Student: The target is a short-chain dehydrogenase from Alphaproteobacteria, possibly one domain of it, and the binder is an 86-residue minibinder.

Target: MKRHMGKRILITGAANGIGRATAAFFAKEGAALYLIDLPGKGLVDVAQQLSAEAKISFKEVSVTDEEGISQAVEEMVAAMGGIDGVVNSAGIVAVEPALDSSIETFRQVIEINLTGTWIVCRAAARKMATNGGGSIVNISSVYGFQGAPNRTAYCASKGGVANLTESLAVEWGPLGVRVNSVAPTGTRTPMVQRLIDSGLYNEEAVSRRTPLRRLAEPEEIAAACAFLISDESSMVTGHHLPVDGGWLANGYIM

Starting binder: GDDDDDDFLDLFNEDDDEFEAFLKFLKKILKKYKKKKDDLDDEDFEKVAKEFMRNFGYYVDDGGFSGIDMDKLIELVKKMYEEMNK

Structure prediction before any mutation:
Amino acid sequence: MKRHMGKRILITGAANGIGRATAAFFAKEGAALYLIDLPGKGLVDVAQQLSAEAKISFKEVSVTDEEGISQAVEEMVAAMGGIDGVVNSAGIVAVEPALDSSIETFRQVIEINLTGTWIVCRAAARKMATNGGGSIVNISSVYGFQGAPNRTAYCASKGGVANLTESLAVEWGPLGVRVNSVAPTGTRTPMVQRLIDSGLYNEEAVSRRTPLRRLAEPEEIAAACAFLISDESSMVTGHHLPVDGGWLANGYIM
Amino acid sequence: GDDDDDDFLDLFNEDDDEFEAFLKFLKKILKKYKKKKDDLDDEDFEKVAKEFMRNFGYYVDDGGFSGIDMDKLIELVKKMYEEMNK
Repeated sequence: MKRHMGKRILITGAANGIGRATAAFFAKEGAALYLIDLPGKGLVDVAQQLSAEAKISFKEVSVTDEEGISQAVEEMVAAMGGIDGVVNSAGIVAVEPALDSSIETFRQVIEINLTGTWIVCRAAARKMATNGGGSIVNISSVYGFQGAPNRTAYCASKGGVANLTESLAVEWGPLGVRVNSVAPTGTRTPMVQRLIDSGLYNEEAVSRRTPLRRLAEPEEIAAACAFLISDESSMVTGHHLPVDGGWLANGYIM
Repeated sequence: GDDDDDDFLDLFNEDDDEFEAFLKFLKKILKKYKKKKDDLDDEDFEKVAKEFMRNFGYYVDDGGFSGIDMDKLIELVKKMYEEMNK
């Protein structure tokens, strides 16, 4: 089905994991894509692979590089005529006890996950606001809504992304720009599958906590993003959509 | 020995650049600790694993769960150390 035919979508974190799966999903649905990730992540190979199915442009740049992001947005508009959607999937996690964590690590996680999301949102929304509006999806996390040990910077950054999403939705609604989040649970990316096969990943513990008793598939996250970008969600803004198999709904410990 | 060292790595697809980057980074951290100390012990292997987890999200996107089994990661570090000393 070509639900996103003619849409022009910017995707960060597109070289791997959820972002890559999201790029592939939109390509099959007929979108033109501008892909962003860091140098050394294999973005060029991903772009070449997807070019068989869709119009692809890309740039190796950090979401924290405001000038570089501005240039990427200008390049996208020049090549495609505008921007209809954004999926902010770039992010990192640092796992360490809070008492052992450095302020530098904390700042880095905030800078990439929160500041970087804000930079991309602003650059894209400037173009959307003067071109009929658009839709932005920020990848948050179940940990943006509930805490976890050893992930204080991550939890703070994703909680920040969640509330940033609400603030921008309210502010930009009159401009025709919708802003929503998708909150994944543990997701079976190709890298996670390799870790499971190698015995390095505790799939059973994650699945047991989840009411649907499994990890999410990257395509399930992508499908939620696709709904929120599509015209089918035209009255949805400021919303947080868990794709978590019921993880956030479950407060029962028995 | 040398053929046995290559067998350990056969568990990992050589065409998987992401997993190879994972292993290279873990090995890089381990080499840093070897420069500081002649013989590493179990506490050192735990420190290597912990330092890796500080950077987990650069190498594994699992939606933020970070579901790595620490005991298994420490075992992997020990194995890498033993292979490097052959």

What is the site like?

Tutor: It spans target loops around Asn16, Lys41, Ile92 to Glu96 and Leu200, and helices bearing Tyr143, Met191, Arg194 and Leu195. All structures and changes in binding here are predicted rather than measured.

Student: How does the binder fare with p.Tyr58Arg, p.Gly64Ala and p.Phe65Leu?

Tutor: This variant outperforms the start in silico and becomes the running best. Arg58 keeps the tyrosine's contact with target Ile92 and hydrogen bond to Gln108. Ala64, like the glycine, only grazes the target, though its methyl may steady the helix. Leu65 lies against target Val93, leaving the phenylalanine's place by Val206 and Trp247. The whole binder shifts, so no single swap earns the credit.

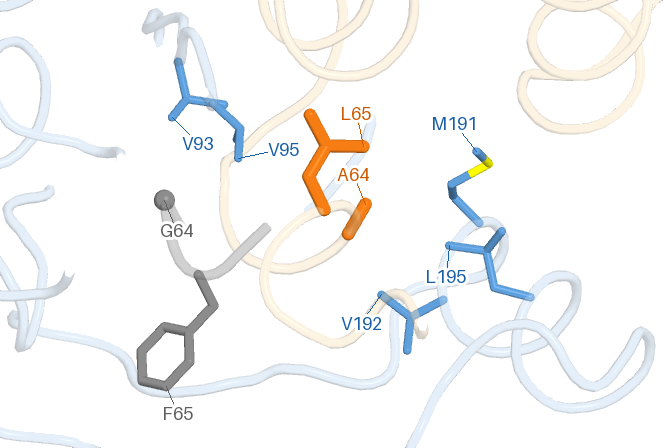
Binder swaps p.Phe65Leu and p.Gly64Ala near target Val93 and Met191, with the old binder overlaid on the new pose, old side chains gray, new ones orange and target residues blue. Only one of the repeated predictions is pictured each time, with dashes for its possible hydrogen bonds; the description keeps to bonds found in a majority of the models.

Student: What about p.Asp62Pro?

Tutor: Predicted affinity rises, and the proline is carried forward. The aspartate had a salt bridge to target Arg151 and touched Val93 and Tyr154. Proline gives up the bridge but nestles against target Gly91 and Ile92 as well. A rigid, nonpolar ring probably suits this largely hydrophobic spot better than a charge.

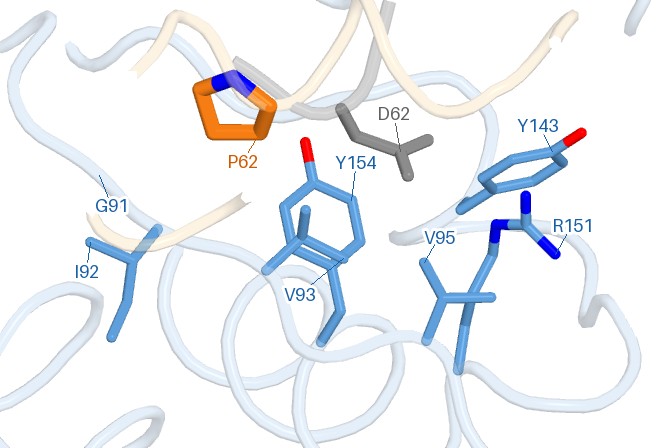
Binder p.Asp62Pro among target Gly91, Ile92, Val93, Arg151 and Tyr154.

Student: And p.Phe12Asn with p.Arg58Glu?

Tutor: The pair underperforms the running best in silico and is dropped. Asn12 loses the ring's contact with target Gly40. Glu58 still reaches target Ile92 and hydrogen-bonds to Gln108, but lacks arginine's bond to Thr105. Binder Gly57 also loses its backbone bond to target Val93. Either swap could be responsible.

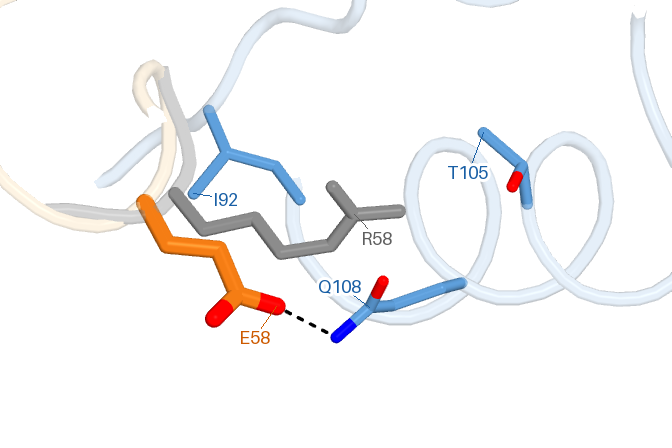
Binder p.Arg58Glu beside target Ile92, Thr105 and Gln108.

Student: What happens with p.Arg58Ser and p.Ala64Ile?

Tutor: They are predicted to be very harmful, and neither stays. The binder cannot be placed reliably, so the new contacts are unknown. Serine may be too short to replace arginine against target Ile92 and Gln108, and branched isoleucine may fit poorly where alanine meets target Met191.

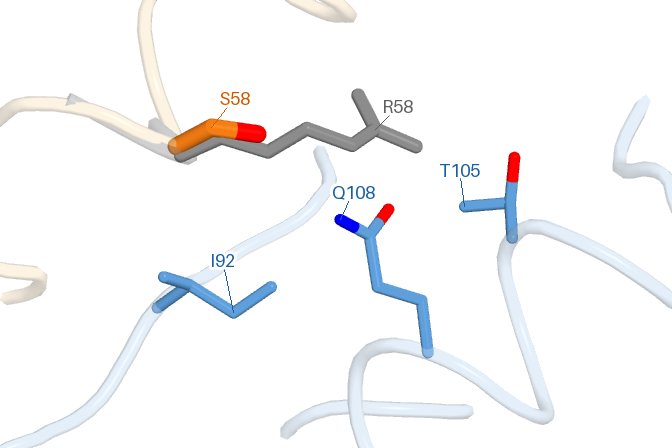
Binder position 58 in p.Arg58Ser, with target Ile92, Thr105 and Gln108.

Student: How about p.Ser66Leu and p.Asp69Asn?

Tutor: These are predicted to stabilize the complex, and both join the running best. The serine hardly reached the target, whereas Leu66 settles among target Val93, Tyr143, Arg151 and Tyr154, plausibly burying exposed surface. Asn69 keeps the backbone bond to target Leu200 and adds a hydrogen bond to Asn202. Both could contribute.

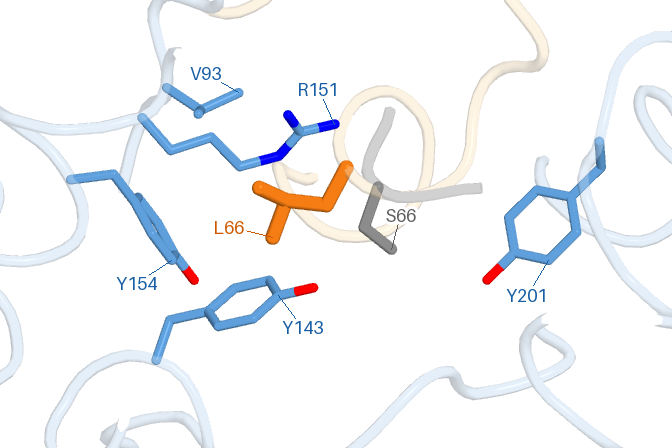
Binder p.Ser66Leu with target Val93, Tyr143, Arg151 and Tyr154.

Student: What do p.Phe19His, p.Arg54Gly and p.Leu65Trp do?

Tutor: Predicted affinity falls sharply, so the running best stands. His19 hydrogen-bonds to target Ser198 but loses the phenylalanine's hydrophobic contact with Met191 and Leu195. Gly54 forfeits the salt bridge to target Glu96 and the backbone bond to Val95, and may loosen its helix. Trp65 reaches target Val95 as well as Val93, while neighboring binder Ala64 leaves target Met191. The blame cannot be apportioned.

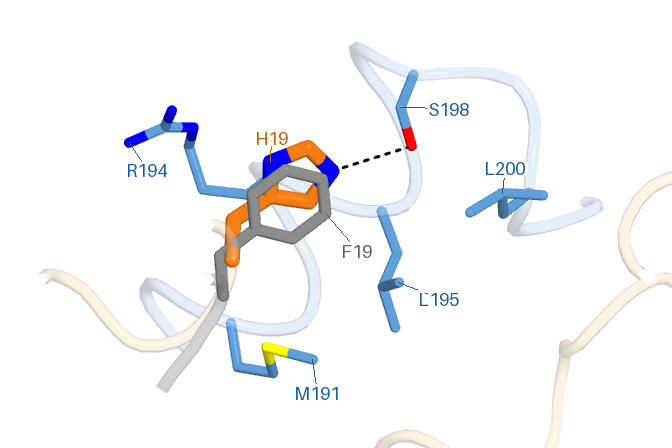
Binder p.Phe19His beside target Met191, Arg194, Leu195 and Ser198.

Student: And p.Asp17Val together with p.Met53Phe?

Tutor: That variant underperforms badly in silico and is discarded, with no trustworthy placement to inspect. Valine cannot form the aspartate's salt bridge to target Arg194. Flexible Met53 rested against target Val95, with their backbones hydrogen-bonded, and a stiff ring might disturb that fit.

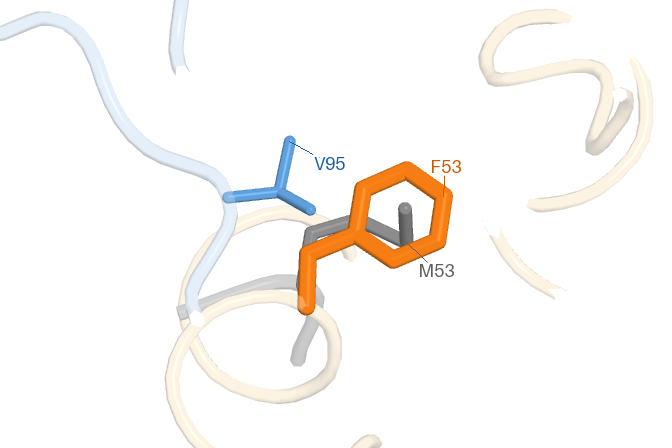
Binder position 53 in p.Met53Phe, with target Val95.

Student: What comes of p.Glu18Lys, p.Arg54Ala and p.Arg58Glu?

Tutor: They are predicted to destabilize the complex greatly, and none is kept. Glu18 lay against target Asn16 and Met191, while lysine only brushes Met191. Ala54 retains the backbone bond to target Val95 but loses the bridge to Glu96. Glu58 touches target Ile92 instead of bonding to Gln108. Binder Asp17 also loses its bridge to target Arg194, so disrupted charge pairing is a plausible cause.

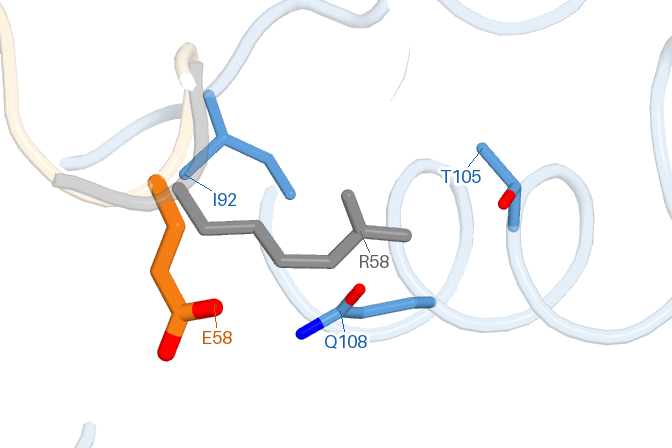
Binder p.Arg58Glu with target Ile92, Thr105 and Gln108.

Student: How do p.Glu18Arg and p.Ala64Ile fare?

Tutor: Predicted affinity drops steeply, and both are set aside. Arg18 trades contact with target Asn16 for a hydrogen bond to the Lys41 backbone. Ile64 touches target Leu195 in addition to Met191. These contacts do not explain so large a loss, though a positive charge near target Lys41, or crowding at binder position 64, might.

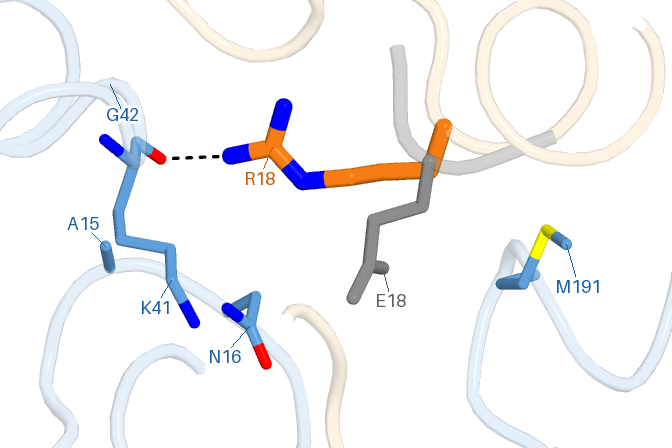
Binder p.Glu18Arg near target Asn16, Lys41 and Met191.

Student: What about p.Phe19Gln and p.Lys72Gln?

Tutor: The combination is predicted to be strongly harmful and goes no further. Of the phenylalanine's target partners, Gln19 keeps only Arg194, losing Met191, Leu195 and Ser198. Gln72 stays on target Leu200 but leaves Gly199, and binder Ile68 and Asn69 lose their bonds to target Asn202. As with histidine, a polar residue at 19 seems a poor cover for a greasy surface, although neither swap appears alone.

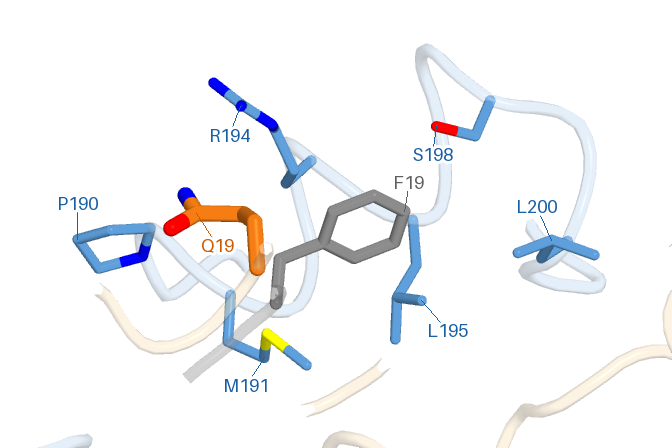
Binder p.Phe19Gln facing target Met191, Arg194, Leu195 and Ser198.

Student: And p.Met53Gly with p.Ala64Leu?

Tutor: In silico they underperform by a wide margin, leaving the running best unchanged. Gly53 keeps the backbone bond to target Val95 but has no side chain to lay against it. Leu64 meets target Leu195 instead of Met191, and binder Pro62 comes away from target Val93. Each variant enlarging Ala64 has fared badly, suggesting limited room, but each carries another swap too.

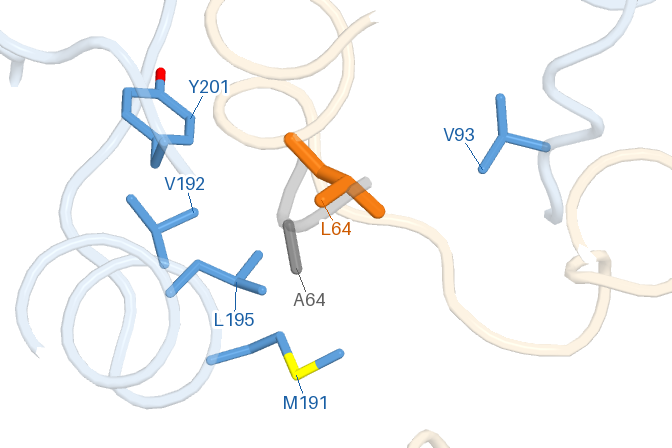
Binder p.Ala64Leu among target Val93, Met191, Val192 and Leu195.

Student: What is the result of p.Phe12Tyr and p.Gly67Phe?

Tutor: This variant outperforms the running best in silico and replaces it. Phe12 had no consistent partner by this stage, while Tyr12 leans on target Lys41. Gly67 offered only a backbone bond to target Asn202. Phe67 keeps it and sets its ring among target Tyr143, Gly186, Tyr201, Val206 and Trp247, partly where binder Phe65 originally sat. Filling that hydrophobic pocket is the likelier benefit, though the swaps are not separated.

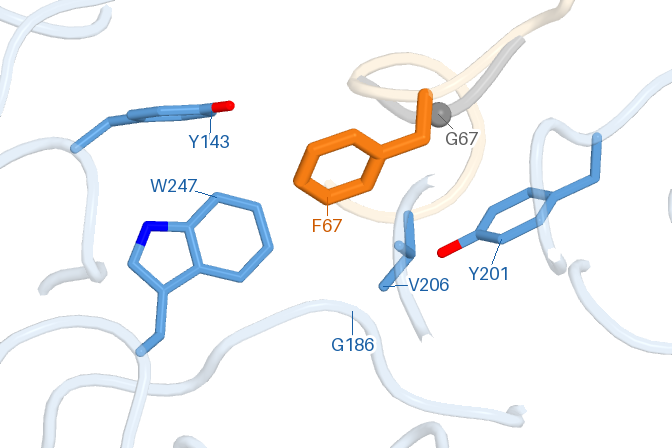
Binder p.Gly67Phe with target Tyr143, Gly186, Tyr201, Val206 and Trp247.

Student: How about p.Lys50Tyr and p.Lys72Asn?

Tutor: They are predicted to be harmless but bring no clear gain, so neither is adopted. Lys50 only skimmed target Val95, whereas Tyr50 rests on Pro97. Asn72 exchanges lysine's contact with target Gly199 and Leu200 for a hydrogen bond to the Gly199 backbone. These contacts may matter little, or their effects may cancel.

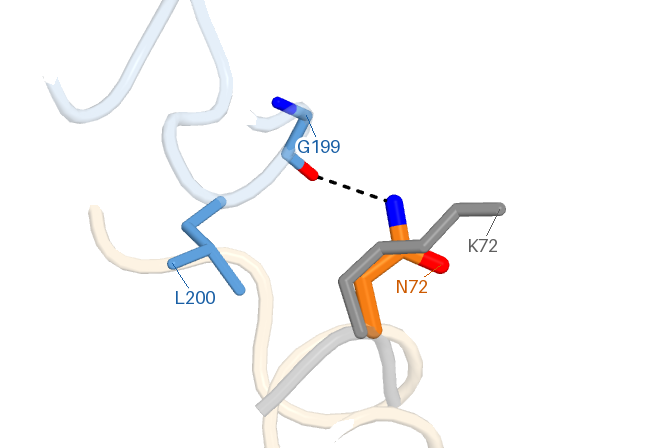
Binder p.Lys72Asn beside target Gly199 and Leu200.

Student: What do p.Leu11Ile and p.Asp61Ser do?

Tutor: Predicted affinity is about level, and the running best stays. Neither leucine nor isoleucine at 11 engages the target consistently. Asp61 rested against target Gly17, which the shorter serine scarcely reaches, so that contact appears dispensable.

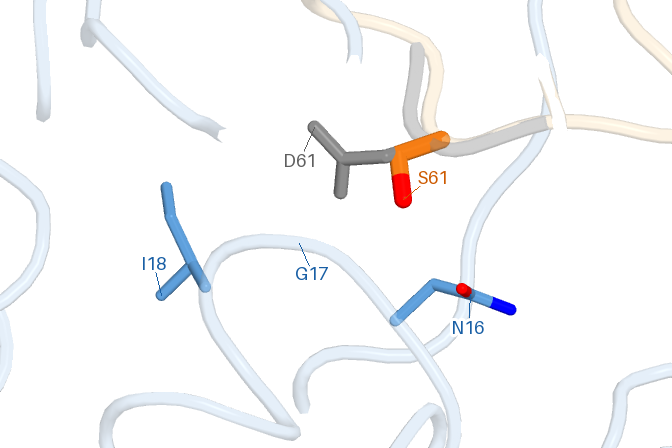
Binder p.Asp61Ser near target Asn16, Gly17 and Ile18.

Student: And p.Glu51Ala, p.Met70Glu and p.Lys72Asn?

Tutor: The variant performs much like the running best in silico and is not taken up. Position 51 has no lasting target contact either way. Met70 had none, and Glu70 only skirts target Val95, Asn150 and Arg151. Asn72 again bonds to the target Gly199 backbone, suggesting that this position tolerates the change.

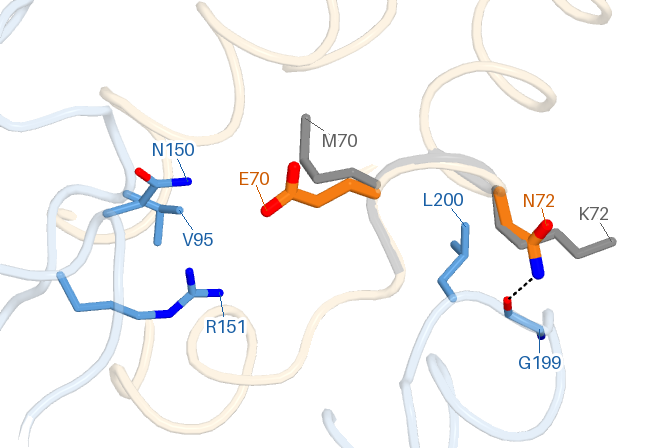
Binder p.Lys72Asn and p.Met70Glu with target Val95, Asn150, Arg151, Gly199 and Leu200.

Student: Which design is best overall?

Tutor: The one carrying p.Phe12Tyr, p.Tyr58Arg, p.Asp62Pro, p.Gly64Ala, p.Phe65Leu, p.Ser66Leu, p.Gly67Phe and p.Asp69Asn. It far outperforms the start in silico, with a confidently predicted interface.

Final binder: GDDDDDDFLDLYNEDDDEFEAFLKFLKKILKKYKKKKDDLDDEDFEKVAKEFMRNFGRYVDPGALLFINMDKLIELVKKMYEEMNK

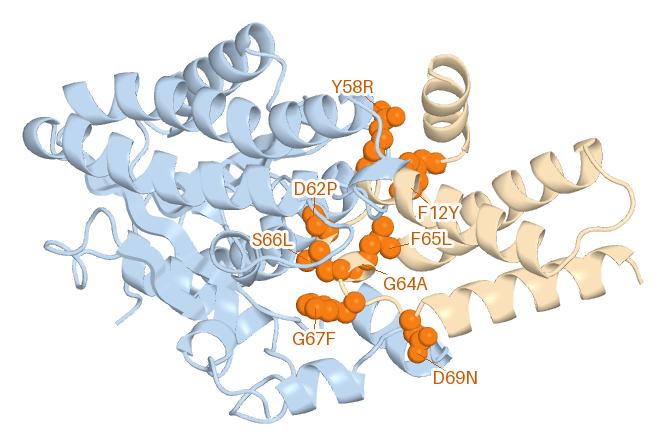
The whole final complex, with the target pale blue, the binder pale orange and side chains that differ from the start as orange spheres.

Student: So what does this target want from a binder?

Tutor: The predictions favor a nonpolar center: binder Pro62 and Leu65 against target Val93, Leu66 by target Tyr143 and Tyr154, and an aromatic ring at binder 67 in the Val206 and Trp247 pocket. They also favor keeping binder Phe19 and Phe22 over target Met191 and Leu195, and binder Met53 on target Val95. Around these, the binder pairs Asp17 with target Arg194, Arg54 with target Glu96, Arg58 with target Gln108, and Asn69 with target Asn202.

In the binder, the predictions argue against a positive charge at 18, a polar residue at 19, bulk at 64, and replacing Met53, Arg54 or Arg58, while positions 11, 50, 51, 61, 70 and 72 look more forgiving. Only the proline's benefit is seen in isolation, so the other preferences are inferred from combined swaps and modelled contacts.